The starting design was a nanobody against a response regulator from Sphaerotilaceae, possibly a single domain of that protein. Residues are numbered sequentially along each chain, not by an antibody scheme.

Target: MNTTDAALPVLVVGADRATAELLREWLADSGCAVEEDPSRGSGPGRYALIVVDVPYPRQGKTEPLQRMAHEYPGTPVIALSPTFHPSVEPSGEAARALGVHAVLPKPLHRGTLVAAAHRLLQLPPPPP

Starting nanobody: EVQLVESGGGLVQAGGSLRLSCVASGISVRTAYLAWYRQPPGNERDWVATIYRTRINYADSVKGRFTVSRDNAKNTLYLQMNSLEPEDTATYYCWDLARKIWGQGTLVTVSS

The nanobody sat on a patch made mostly of loops. Its Y33, in CDR1, lay against target L8, P9, Y47 and A48. CDR2 reached target P76, L121 and Q122, CDR3 covered D5 to L8 and R46, and framework residues Y37 and W47 met the loop from S42 to G45. All structures and binding effects here, however plausible, are computed rather than measured.

## Design 1: Y52R and L97K

Binder Y52 touched target L8 and L121 and hydrogen-bonded to the L121 backbone, while binder L97 rested on target R46. With both mutations in place, predicted binding fell sharply. No reliable pose emerged. Positive charge probably suited neither the leucines nor a spot beside an arginine.

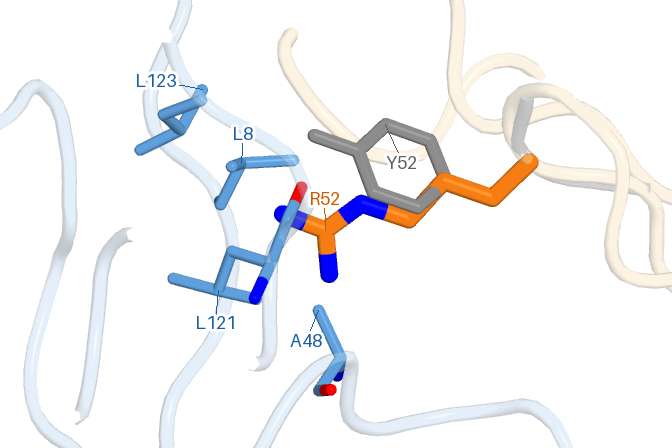
Y52R laid onto the earlier pose near target L8, A48, L121 and L123, with the old side chain gray, the new one orange and target residues blue. In every panel, a dashed line is a polar contact in that particular model; only those that persist from model to model count as bonds in the text.

## Design 2: S28T and K100R

Binder S28 had no steady target contact, and binder K100 sat near the like charge of target R46. The pair underperformed the running best by a wide predicted margin. The placement became uncertain, and the contacts don't explain why such conservative changes cost so much.

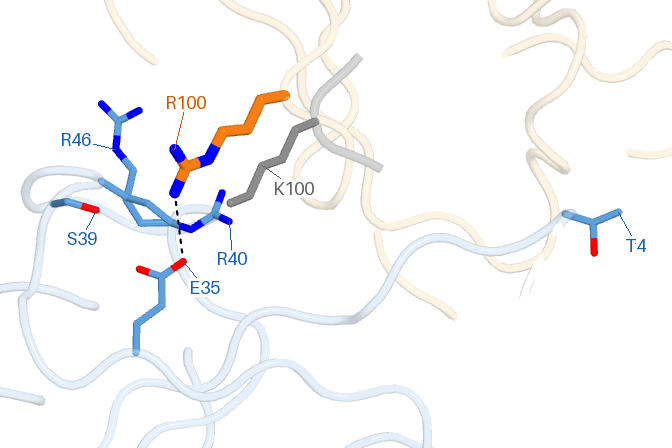
K100R with target T4, E35, S39, R40 and R46.

## Design 3: Y33F and A98D

Besides its packing, binder Y33 hydrogen-bonded to the backbone of target G45 and Y47. Binder A98 lay against target A7 and L8. This variant was predicted to be a much weaker binder than the running best, with no dependable pose. Either the missing hydroxyl or a carboxylate against nonpolar residues could have been responsible.

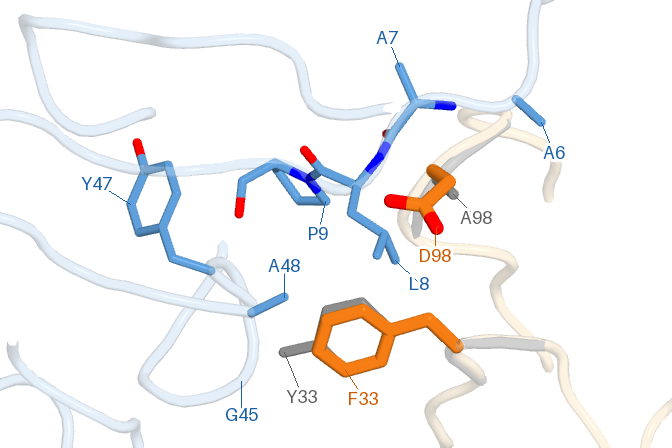
Y33F and A98D laid onto the earlier pose, with target A6 to P9, G45, Y47 and A48.

## Design 4: K100Y

This mutation replaced the binder lysine near target R46 with an uncharged ring. Its computed effect on binding was strongly unfavorable, and the nanobody found no convincing position. Removing the apparent repulsion was not enough, so the lysine may have been doing something useful.

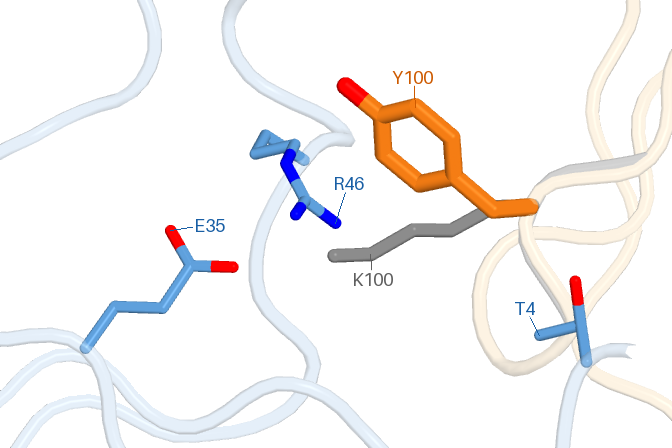
K100Y laid onto the earlier pose, with target T4, E35 and R46.

## Design 5: N57T

Binder N57, in CDR2, only grazed target P73 and G74. With N57T in place, predicted binding fell. Threonine grazed the same residues, but contacts shifted elsewhere. Binder Y33 lost its packing on target P9 and Y47 and its bond to G45, while binder L97 picked up P9 and Y47, and the binder T54 backbone bonded to target Q122. The branched side chain may have nudged the nanobody into a poorer fit.

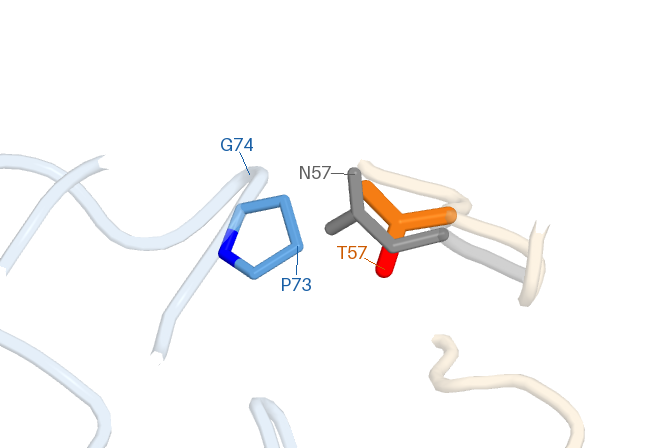
N57T with target P73 and G74.

## Design 6: T50S and R55K

Binder T50 brushed target G45. Binder R55 hydrogen-bonded to the target A48 backbone and leaned on P76. In the prediction, this pair fell far short of the running best and had no settled pose. Lysine keeps the charge but may not reproduce arginine's reach and flat shape, though T50S could also have contributed.

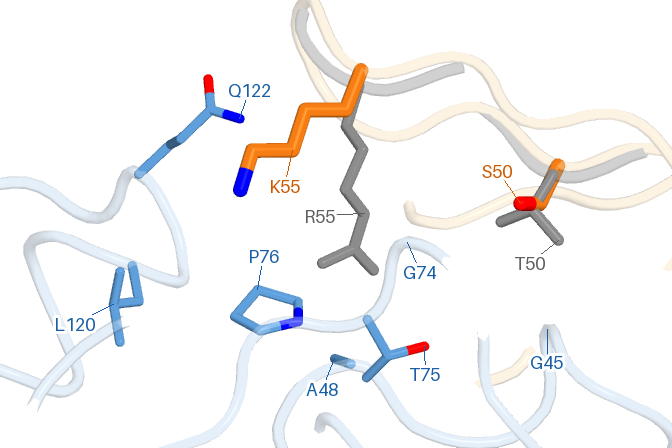
R55K and T50S laid onto the earlier pose, with target G45, A48, G74 to P76, L120 and Q122.

## Design 7: L97A and R99Y

Binder L97 touched target R46, and binder R99 lay along target D5 and A6. The variant was modelled as a far weaker binder than the running best. It could not be placed reliably, perhaps because alanine gave up packing or tyrosine removed a positive charge near D5.

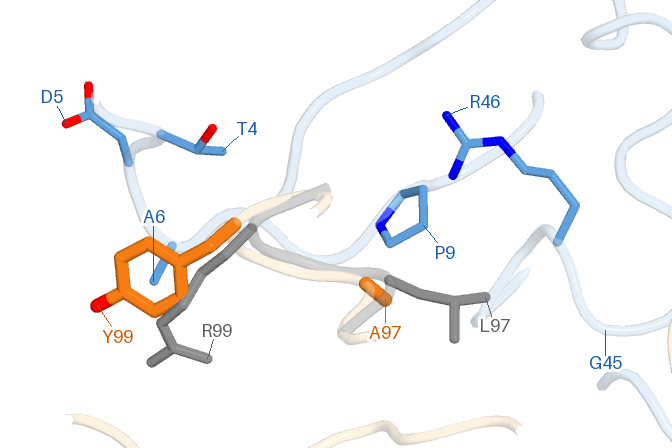
R99Y and L97A laid onto the earlier pose, with target T4 to A6, P9, G45 and R46.

## Design 8: R55P and A98Y

Binder R55 met target A48 and P76, and binder A98 met target A7 and L8. The predicted verdict was strongly unfavorable, without a trustworthy pose. Proline cannot make arginine's hydrogen bond and restricts the loop, while tyrosine may be too large for the alanine's space.

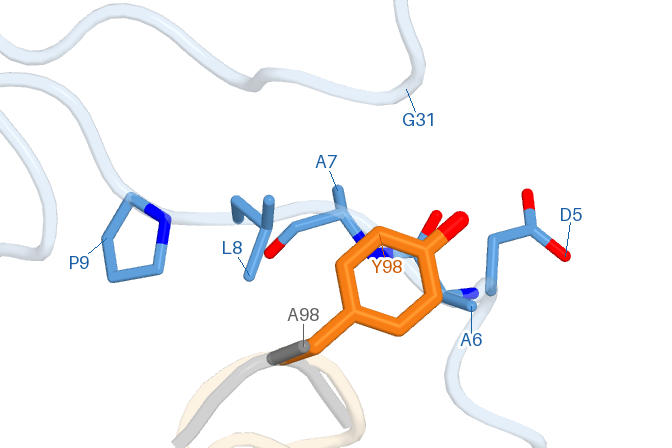
A98Y laid onto the earlier pose, with target D5 to P9 and G31.

## Design 9: T54L

Binder T54 hydrogen-bonded to target Q122. With leucine there, predicted binding dropped steeply and no clear pose remained. This lone mutation suggests that a small polar side chain suits the glutamine better than a larger, greasy one.

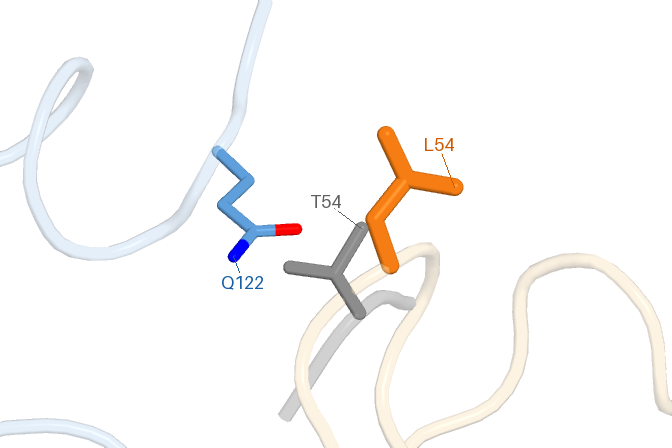
T54L with target Q122.

## Design 10: A98M and R99I

Binder A98 and R99 together covered target D5 to L8. The pair was predicted to trail the running best badly, and its position was unresolved. Extra bulk at 98 or lost charge at 99 could explain this, but the effects can't be separated.

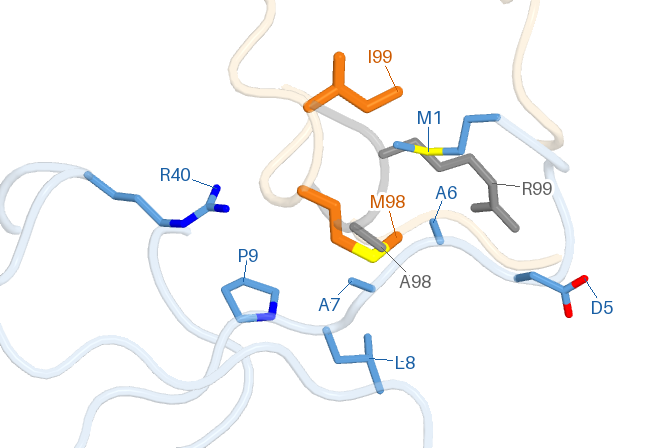
A98M and R99I with target M1, D5 to P9 and R40.

## Design 11: Y52F and R55H

Binder Y52 bonded to the target L121 backbone, and binder R55 to that of A48. This variant was expected to bind much more weakly than the running best. No firm pose was found. Phenylalanine lacks the hydroxyl and histidine is shorter and mostly neutral, so either backbone anchor may have been lost.

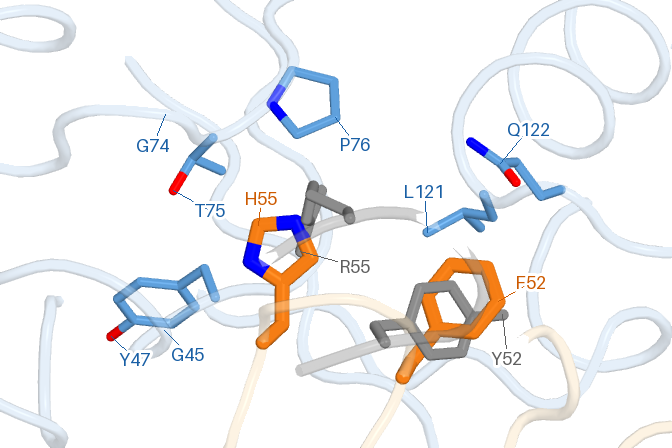
Y52F and R55H with target G45, Y47, G74 to P76, L121 and Q122.

## Design 12: Y33F

Here the binder tyrosine that bonded to target G45 and Y47 lost its hydroxyl, with nothing else changed. The computed effect was favorable, and this became the running best. F33 gave up the hydrogen bonds but kept target L8, P9, Y47 and A48 and added R46. Ring packing apparently mattered more than the hydroxyl, which also points to A98D as the problem in design 3.

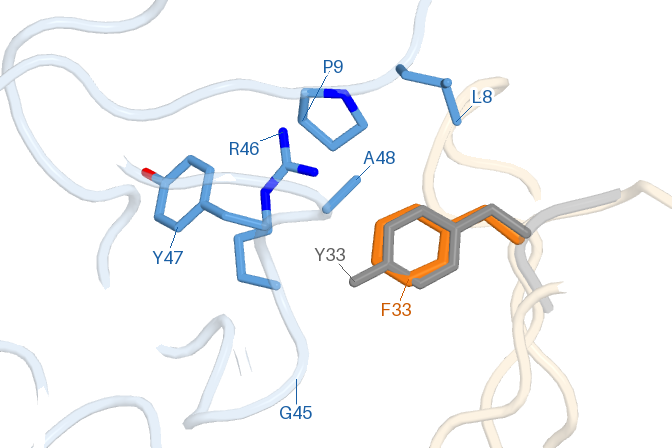
Y33F with target L8, P9 and G45 to A48.

## Design 13: K100N

With F33 carried forward, binder K100 still sat close to target R46. With asparagine in its place, predicted binding fell a long way and the pose became unreliable. A small neutral residue failed as the large one had, suggesting that lysine's charge or reach mattered.

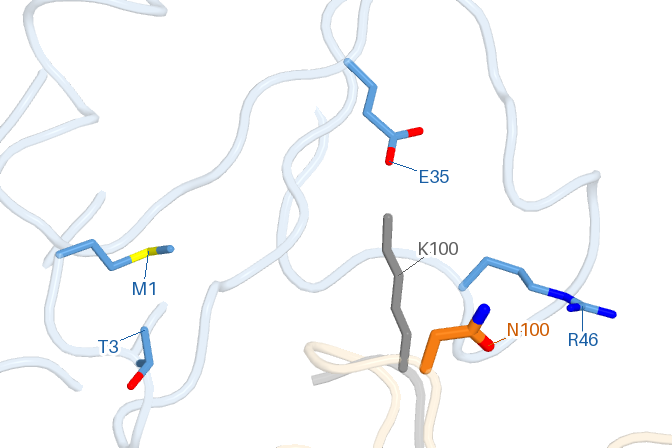
K100N with target M1, T3, E35 and R46.

## Design 14: F33K and R55M

Binder F33 nestled among target L8, P9 and R46 to A48, while binder R55 held target A48 and P76. The pair greatly underperformed the running best in the prediction, leaving no credible pose. Lysine probably fitted poorly in a largely nonpolar site beside R46, and methionine lacks arginine's hydrogen-bond donors.

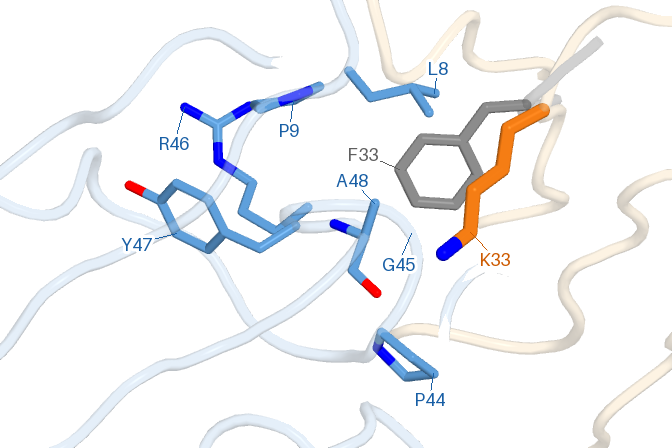
F33K with target L8, P9 and P44 to A48.

## Design 15: F33Y and N57D

These mutations restored tyrosine against target L8, P9 and R46 to A48, and put an acid where binder N57 skimmed target P73 and G74. The variant was predicted to be a stronger binder than the running best and replaced it.

Y33 touched target L8 and A48 and bonded to the Y47 backbone, while D57 settled against target G74. Binder Y37 gained hydrogen bonds to target R46 and the P44 backbone, and binder L97 reached target P9, though binder R55 lost its bond to A48. Since the sequence now differed from the start only by N57D, that mutation accounts for the gain over the start. Aspartate had no charged partner on the target, so it may have helped by reseating the nanobody.

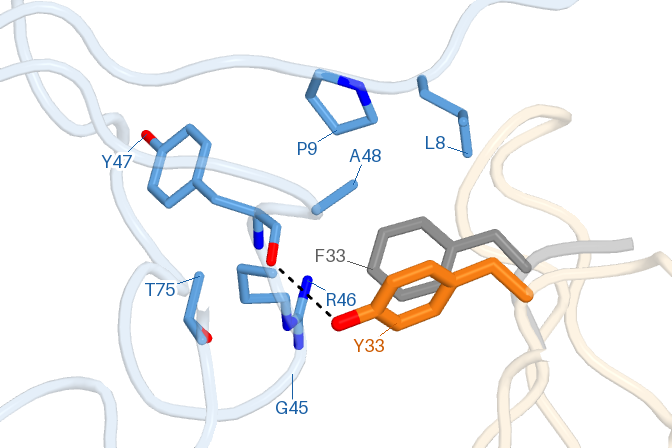
F33Y with target L8, P9, G45 to A48 and T75.

## Design 16: R53T

In the new running best, binder R53 lay against target Q122. The computed effect of R53T was strongly unfavorable, with no stable placement. Threonine may have been too short to keep that contact.

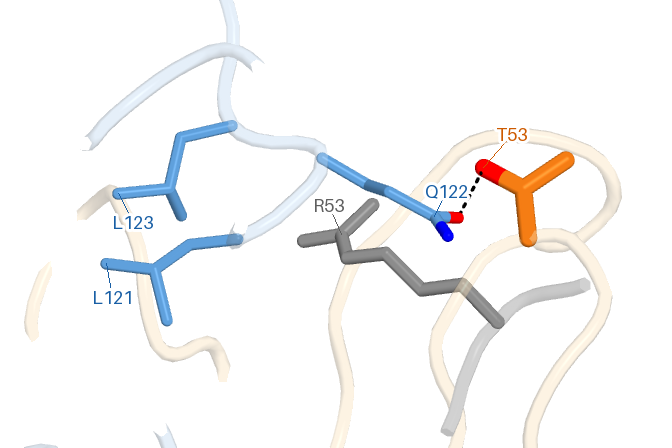
R53T with target L121, Q122 and L123.

## What the target wants

The best overall was design 15, carrying only N57D: EVQLVESGGGLVQAGGSLRLSCVASGISVRTAYLAWYRQPPGNERDWVATIYRTRIDYADSVKGRFTVSRDNAKNTLYLQMNSLEPEDTATYYCWDLARKIWGQGTLVTVSS

It was predicted to bind far better than the start, with moderate confidence in the interface. In this model binder K100 formed a salt bridge with target E35, a possible reason the neutral replacements fared poorly.

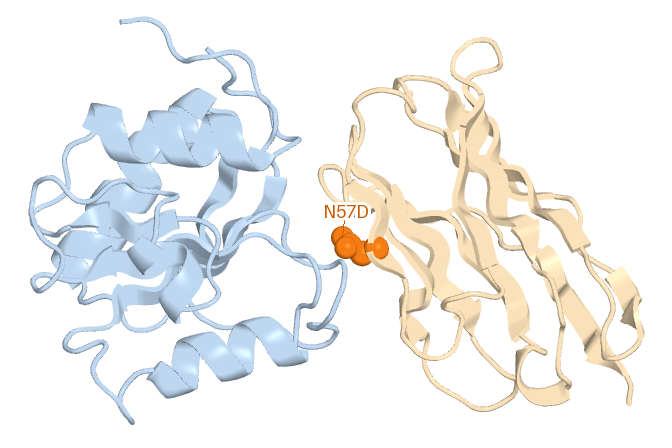
The final complex, with the target pale blue, the binder pale orange and the side chain that differs from the start as orange spheres.

The predictions favor an aromatic ring at binder position 33 against target L8 and A48, and aspartate rather than threonine at 57 beside target G74. They also favor keeping a long R53 and a small polar T54 at target Q122, and lysine at 100 within reach of target E35. Framework Y37 and W47, never varied, held the target loop around P44.

Support for binder Y52 at target L121, R55 at P76, L97 at P9 and R46 to A48, a small A98 at A7, and R99 at A6 is less direct, because those positions changed only in pairs. The predictions argue against an acid at 98, a greasy residue at 54, a short one at 53, and removing the charge at 100 merely because target R46 is nearby.